# Binder mutations against an MTH865 family protein

The target was an MTH865 family protein from Natronomonas.

Target sequence: MTESTSDTEAQLREQFLAAVEDADYPIENEIGVVSALPDGMATRFEAGEFSMSAASIAAHLYTYQEFPYGTPEALVDDLIDGLRAEGLI

Starting minibinder sequence: SEKEEEEEEEEEELEEIIEIALFRILLRIIELLRRLKRARERGDERAVRIALAELREVLRELKRILREAKEQGGDTDLLEELIRSLEYVIRRQ

Folding the sequences together gives this model.
Amino acid sequence: MTESTSDTEAQLREQFLAAVEDADYPIENEIGVVSALPDGMATRFEAGEFSMSAASIAAHLYTYQEFPYGTPEALVDDLIDGLRAEGLI
Amino acid sequence: SEKEEEEEEEEEELEEIIEIALFRILLRIIELLRRLKRARERGDERAVRIALAELREVLRELKRILREAKEQGGDTDLLEELIRSLEYVIRRQ
């Protein structure tokens, strides 16, 4: 039962996972993330009213990333946690 | 027409140049922000001031790139968004 989970958060999680699932793990830094993205830093993630480019997300979330990441799930968990902590979702 | 094809090629080249520049600048911003975080953890006030000054210099470079992109008629939405993000992050430091 996911009473507090928003549709926006669930949709973003799926978009993030799809975007980074084919990256070369472990990802050692932001270059590894951006290299996996379909449009690099211009890649947009949109769900509900949320709409941010990968570049903007990276600038907002730099303190919430702890490289290296061994799995897509670990990276995306930190992304979602960071967005929530910053109040962006 | 050849004119339309030349304009499309110029727009594609400009977009590629902007994206390459933004990628390098974003990596530099992230590196500077990490240096700032580590300097604060050590209590190294001089290193903090240096990192902030460099971040402000990067912001000036982004604004210069924005002006050039506007003069060439390029799509500036990504660049404007990044500049707002950086201004927000720097204000919090």
């Amino acid at each position: 039962m996911t009473e507090s989970t928003s549709d926006t958060e669930a949709q973003l999680r799926e978009q993030f996972l799809a975007a980074v699932e084919d990256a070369d793990y472990p990802i050692e830094n932001e270059i590894g993330v951006v290299s996996a993205l379909p449009d690099g830093m211009a890649t947009r993630f949109e769900a509900g009213e949320f709409s941010m480019s990968a570049a903007s997300i990276a600038a907002h979330l730099y303190t919430y990333q702890e490289f290296p990441y061994g799995t897509p799930e670990a990276l995306v968990d930190d992304l979602i946690d960071g967005l929530r902590a910053e109040g962006l979702i | 027409s050849e004119k339309e094809e030349e304009e499309e090629e110029e727009e594609e080249e400009l977009e590629e140049i902007i994206e390459i520049a933004l990628f390098r600048i974003l990596l530099r911003i992230i590196e500077l922000l990490r240096r700032l975080k580590r300097a604060r953890e050590r209590g190294d006030e001089r290193a903090v001031r240096i990192a902030l000054a460099e971040l402000r210099e990067v912001l000036r470079e982004l604004k210069r790139i924005l002006r050039e992109a506007k003069e060439q008629g390029g799509d500036t939405d990504l660049l404007e968004e990044l500049i707002r993000s950086l201004e927000y992050v720097i204000r919090r430091q």

All structures and binding outcomes described here were predicted by computation, not measured.

## Trial 1: E19R

With E19R applied, predicted binding was about the same as for the starting design, which remained the current lead. Glu19, in the binder's first helix, only grazed the target's Met41. Arg19 brushed target residues Asp39, Met41 and Ala42, and the binder's Glu81 gained a hydrogen bond to the backbone of target Ser53. Position 19 was probably too peripheral for the charge reversal to matter.

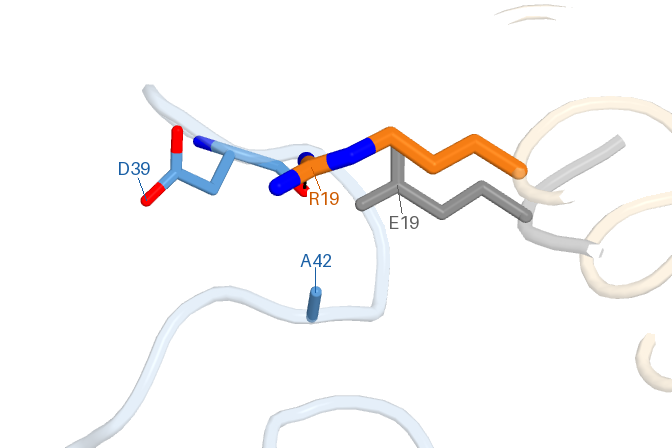
E19R near target Asp39 and Ala42, with the old side chain in gray, the new one in orange and target residues in blue. Each close-up shows one of several predicted models, with close polar atoms joined by dashes; the text goes by what most predictions agree on, which may be fewer bonds.

## Trial 2: L22W+L26V+E81Q

Predicted binding strength for L22W+L26V+E81Q was lower than for the current lead. In the first helix, Trp22 lost the leucine's contact with target Met41, while Val26 still rested against target Met41 and Ala55. In the third helix, Gln81 hydrogen-bonded to target Ser56 and the backbone of Ser51 and Ser53, but the neutral amide gave up the glutamate's salt bridge to target Arg44. That loss may have contributed, although no mutation was tested separately.

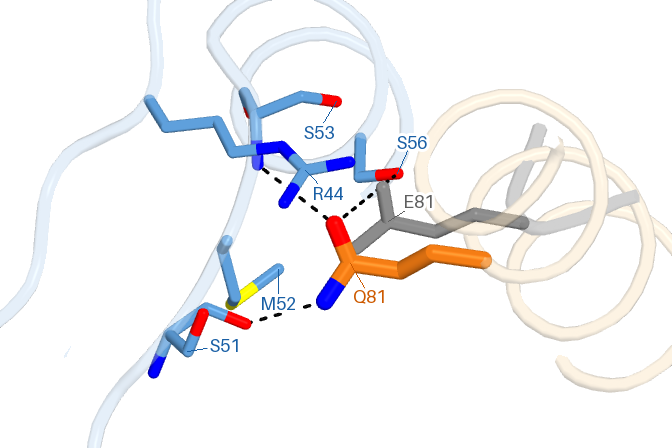
E81Q among target Arg44, Ser51, Met52, Ser53 and Ser56.

## Trial 3: I30R+L78I+E81N

The modelled interaction of I30R+L78I+E81N with the target suffered badly, and no reliable binding arrangement emerged. In the current lead, Ile30 of the first helix lay against target Glu30, Leu78 of the third helix met target Ala42, and Glu81 paired with target Arg44. The shorter, uncharged Asn81 could not reproduce that salt bridge, but the individual effects were unresolved.

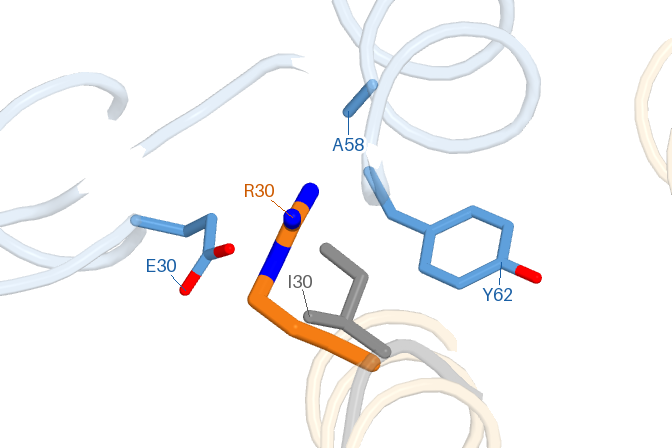
I30R, laid onto the earlier design's pose, with target Glu30, Ala58 and Tyr62.

## Trial 4: F23Y+Y88F+R92K

A binder carrying F23Y+Y88F+R92K was expected to lose affinity, and its placement on the target was uncertain. Phe23 in the first helix had covered the target's nonpolar Ile31, Val34 and Met41. In the third helix, Tyr88 had leaned on target His60 and Arg92 had formed a salt bridge with target Glu86. The substitutions were conservative, and which of them mattered was unclear.

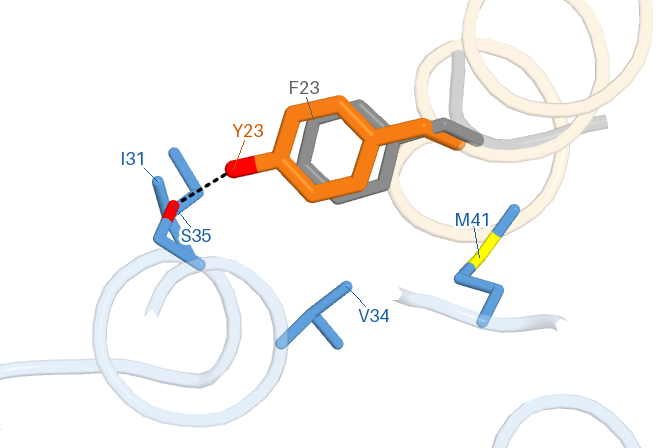
F23Y beside target Ile31, Val34, Ser35 and Met41.

## Trial 5: E5G

The E5G variant was predicted to associate more readily with the target and became the current lead. Position 5, early in the first helix, made no stable target contact as either glutamate or glycine. The binder's Glu81 gained a hydrogen bond to the backbone of target Ser53, but the same bond had appeared without benefit in trial 1. The contacts did not explain the improvement.

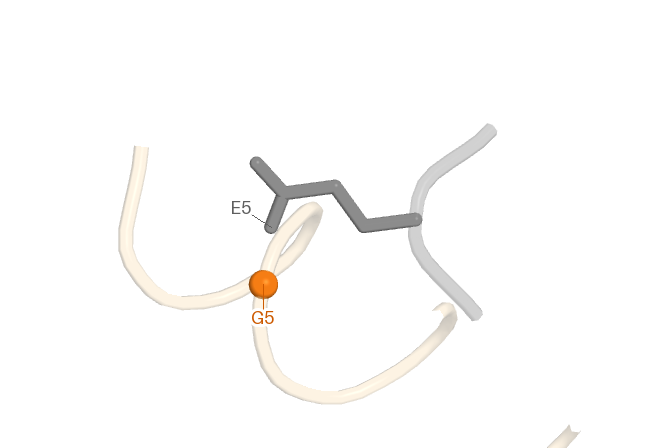
E5G, with the old binder laid onto the new pose and no target residue close enough to be drawn.

## Trial 6: E81D

With E81D applied, computed binding was reduced. Asp81 kept the salt bridge to target Arg44 and a hydrogen bond to target Ser53, but lost the bond to that serine's backbone and its contacts with target Ser56. The binder's Ser85 also lost its hydrogen bond to target His60, while Leu78 gained contact with target Met41. Because the charge was preserved, the result suggested that this polar site also needed glutamate's extra reach.

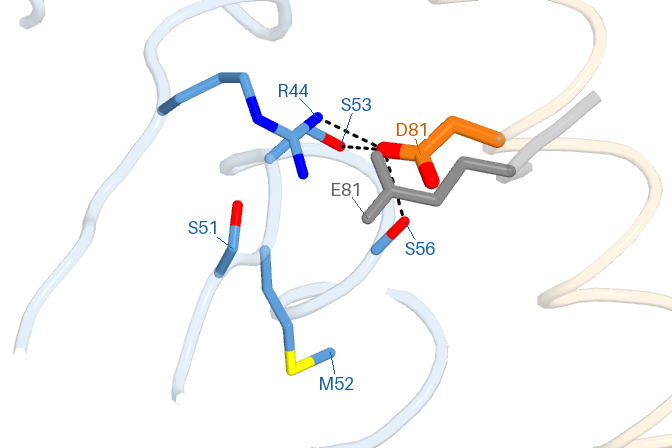
E81D among target Arg44, Ser51, Met52, Ser53 and Ser56.

## Trial 7: K37R+E41A+Y88F

Predicted binding strength for K37R+E41A+Y88F fell below that of the current lead. In the first helix, Arg37 did not retain the lysine's contact with target Thr63, and position 41 had no stable target contact before or after. Phe88 still lay against target His60, though it lacked tyrosine's hydrogen-bonding hydroxyl. The decline could not be assigned to any one mutation.

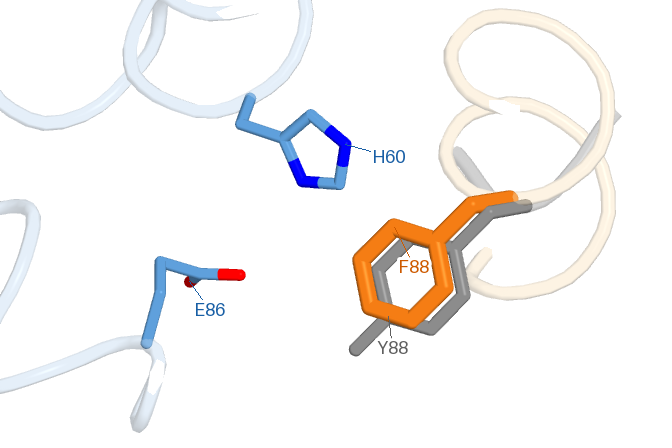
Y88F next to target His60 and Glu86.

## Trial 8: L86I

The computed interaction between the target and the L86I variant suffered. Both side chains at this third-helix position made only glancing contact with target Ala59, so the contacts offered no explanation. Isoleucine branches close to the backbone and may have fitted the helix less well.

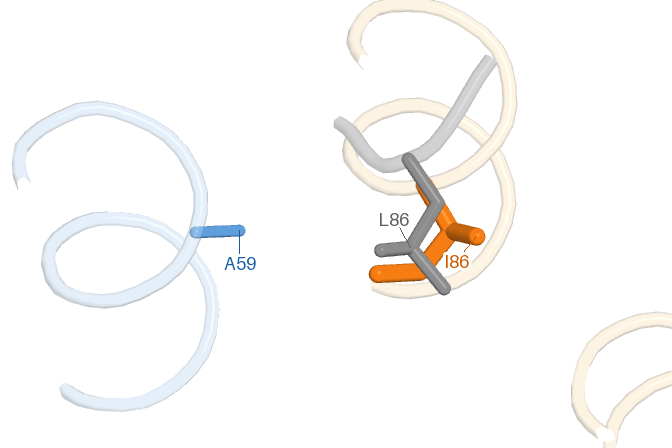
L86I near target Ala59.

## Trial 9: F23T

Affinity was expected to fall with F23T. In the current lead, the ring of Phe23 rested on Ile31 and Val34 of a target helix, whereas the small, polar Thr23 held no lasting contact. In this sequence background, the lost hydrophobic packing apparently went uncompensated.

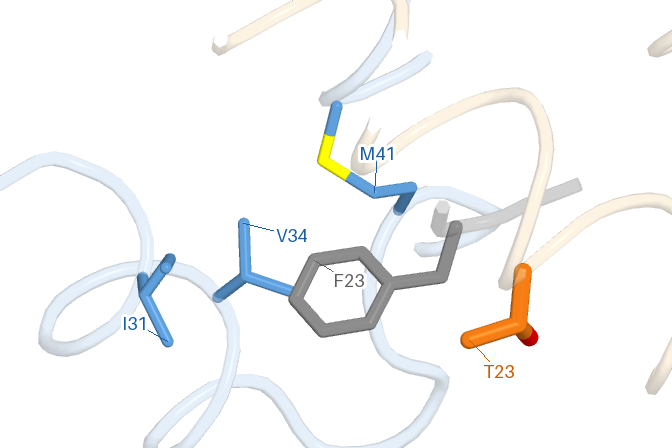
F23T with target Ile31, Val34 and Met41.

## Trial 10: Q93E

The Q93E variant was predicted to associate less readily than the current lead. Gln93, the binder's last residue, had only skimmed target Tyr62, and Glu93 formed a hydrogen bond to it. However, the binder's Glu81 lost its bond to the backbone of target Ser53, and Ser85 stopped packing against target Ser56. These losses may have outweighed the new bond.

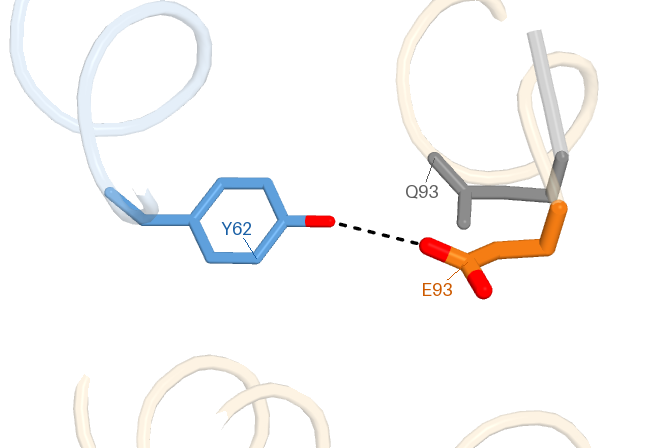
Q93E beside target Tyr62.

## Trial 11: L26E+L82F+Q93N

With L26E+L82F+Q93N applied, predicted binding was greatly reduced, and no dependable pose was found. Leu26 in the first helix had contacted target Met41 and Ala55, Leu82 in the third had also met Ala55, and Gln93 had lightly touched target Tyr62. A charge at position 26 and a bulky ring at 82 were both plausible mismatches for this nonpolar patch, but neither was tested alone.

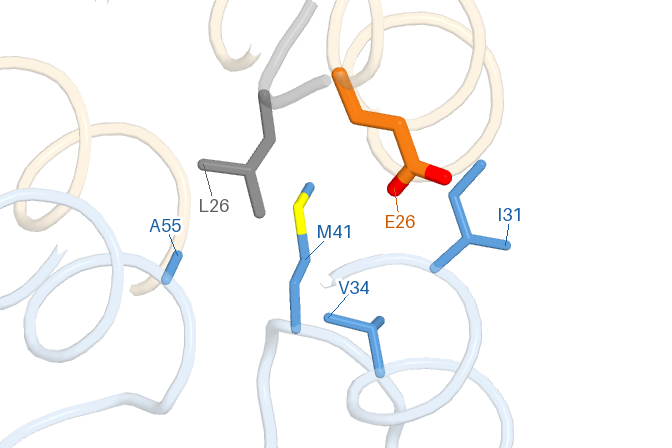
L26E, laid onto the earlier design's pose, with target Ile31, Val34, Met41 and Ala55.

## Trial 12: L22F

Modelled binding strength for L22F was lower than for the current lead. Leu22 had only a marginal contact with target Met41, and Phe22 had no stable one. The binder's Ile30 lost its packing against target Glu30, while Arg34 gained contact with target Tyr62. The aromatic ring may have disturbed the seating of the first helix.

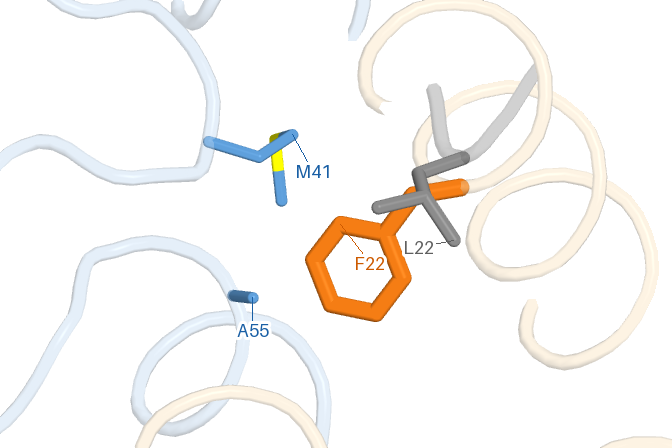
L22F near target Met41 and Ala55.

## Trial 13: L22I+K37R+Q93E

The predicted interaction benefited from L22I+K37R+Q93E, and this variant became the current lead. Ile22 gave up the faint contact with target Met41. Arg37 hydrogen-bonded to target Thr63, which the lysine had simply rested against, and Glu93 hydrogen-bonded to target Tyr62. Polar partners suited these neighboring hydroxyl groups. However, Q93E had fared worse alone and K37R had belonged to a weaker combination, so the gain could be credited only to the set.

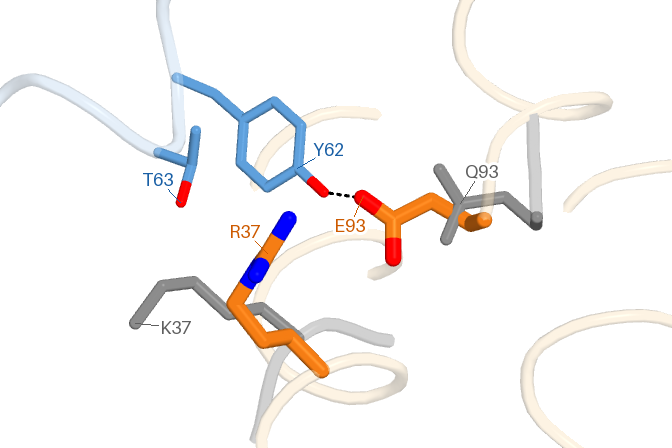
K37R and Q93E with target Tyr62 and Thr63.

## Trial 14: Y88T

A binder carrying Y88T was expected to have lower affinity than the current lead. Tyr88 had packed against target His60, which Thr88 scarcely reached. The histidine probably needed the broad face of an aromatic ring as its partner.

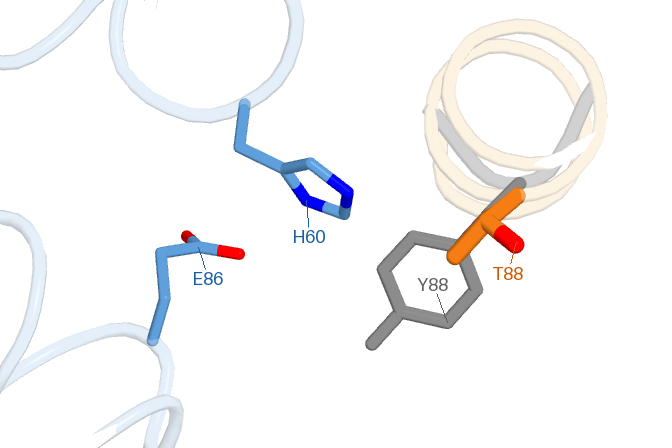
Y88T next to target His60 and Glu86.

## Trial 15: F23T

Applied to the current lead, F23T was predicted to make the binder associate more readily, and it was carried forward. Thr23 retained none of the phenylalanine's packing against target Ile31, Val34 and Met41, and the binder's Leu78 lost contact with target Ala42. These losses did not explain the gain.

The same mutation had lowered predicted binding in trial 9, before L22I+K37R+Q93E was present, so its effect appeared to depend on the background. In the resulting complex, the binder's Ile30 contacted target Val34 and Met41, perhaps taking over part of the ring's role.

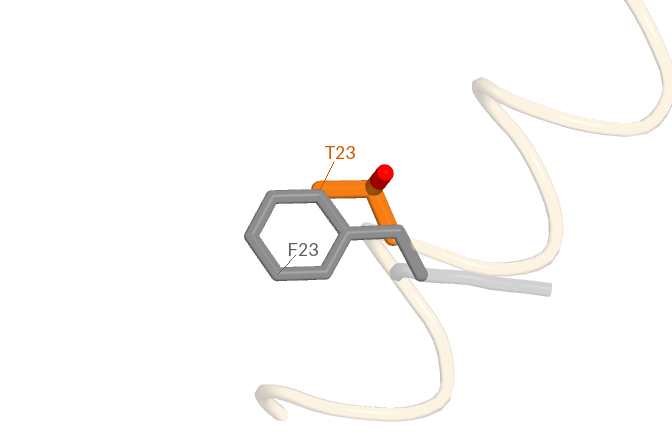
F23T, with the old binder laid onto the new pose and no target residue close enough to be drawn.

## Trial 16: L52R

With L52R applied, computed binding was reduced. Neither residue at this second-helix position made a stable target contact, yet the binder shifted on the target. Its Ile30 left target Val34 and Met41, and its Leu33 left target Ala58. In exchange, binder residues Leu26 and Leu27 met target Ala55 and Ile31, respectively, and Arg34 formed a salt bridge with target Glu30. The effect was presumably indirect, perhaps through altered packing among the binder's helices.

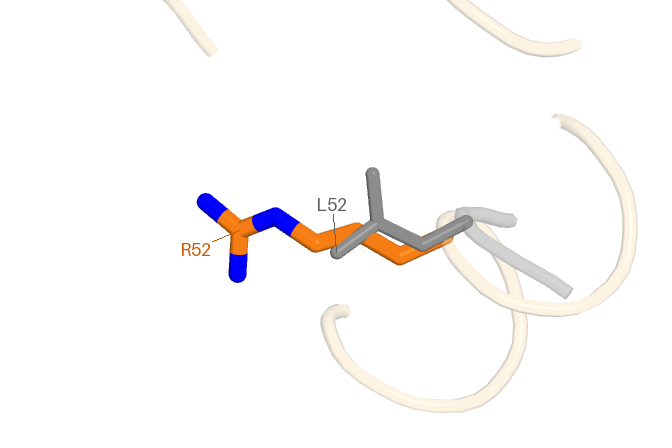
L52R, with the old binder laid onto the new pose and no target residue close enough to be drawn.

## Trial 17: I30L

Predicted binding strength for I30L was lower than for the current lead. Leu30 kept contact with target Glu30 and Met41 but lost Val34. The binder's Leu33 also lost target Ala58, and Arg37 lost target Gln65 and Phe67. Since the two isomers differ mainly in branching, isoleucine's shape probably helped seat this stretch of helix.

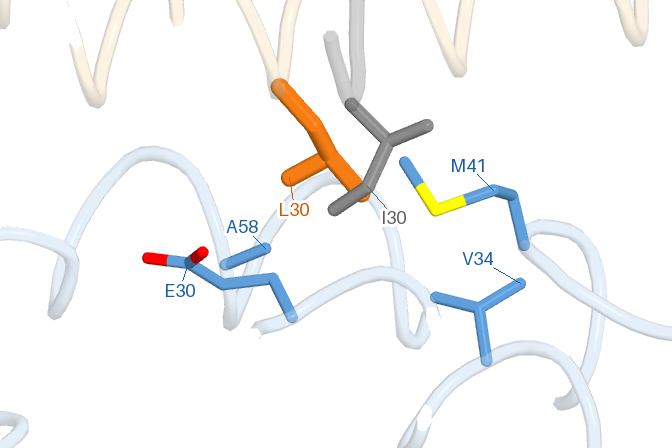
I30L among target Glu30, Val34, Met41 and Ala58.

## Final design and target preferences

The best design came from trial 15 and carried E5G+L22I+F23T+K37R+Q93E. Its predicted binding was far better than that of the starting design, and its interface was modelled with confidence.

Final sequence: SEKEGEEEEEEEELEEIIEIAITRILLRIIELLRRLRRARERGDERAVRIALAELREVLRELKRILREAKEQGGDTDLLEELIRSLEYVIRRE

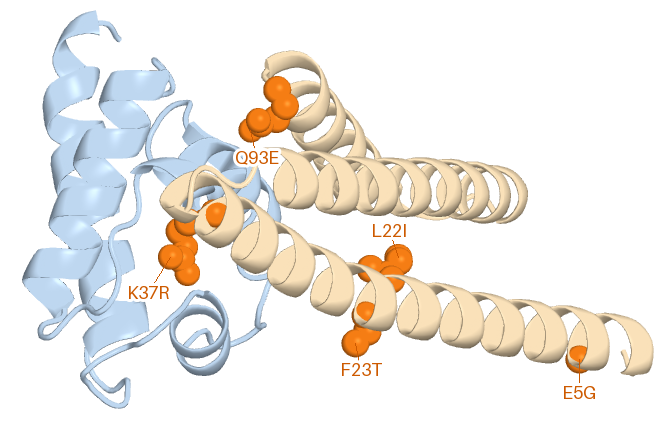
The final complex, with the target in pale blue, the binder in pale orange and side chains that differ from the start as orange spheres.

The predictions favored an interface carried by the binder's first and third helices, with aliphatic side chains at its center. Leu26 and Ile30 covered target Met41, with Ile30 also reaching Val34. Leu33, Leu36, Leu82 and Val89 together covered target Ala55, Ala58, Ala59 and Tyr62.

Around this center, the models favored well-matched polar groups. A glutamate at binder position 81 spanned target Arg44, Ser53 and Ser56, and the small hydroxyl side chain of Ser85 bonded to target Ser56 and His60. The binder's Tyr88 lay against target His60 and hydrogen-bonded to Glu86. Binder residues Arg37 and Arg92 formed salt bridges with target Glu30 and Glu86, respectively, and Glu93 bonded to target Tyr62.

The predictions argued against shortening binder residue 81, replacing the ring at 88 with threonine, changing the branching at 30 or 86, and placing phenylalanine at 22 or arginine at 52. Charges at 26 or 30 were suspect, though tested only in combinations. Thr23 and Glu93 were favored only alongside other mutations, so neither could be assumed to help in a different background.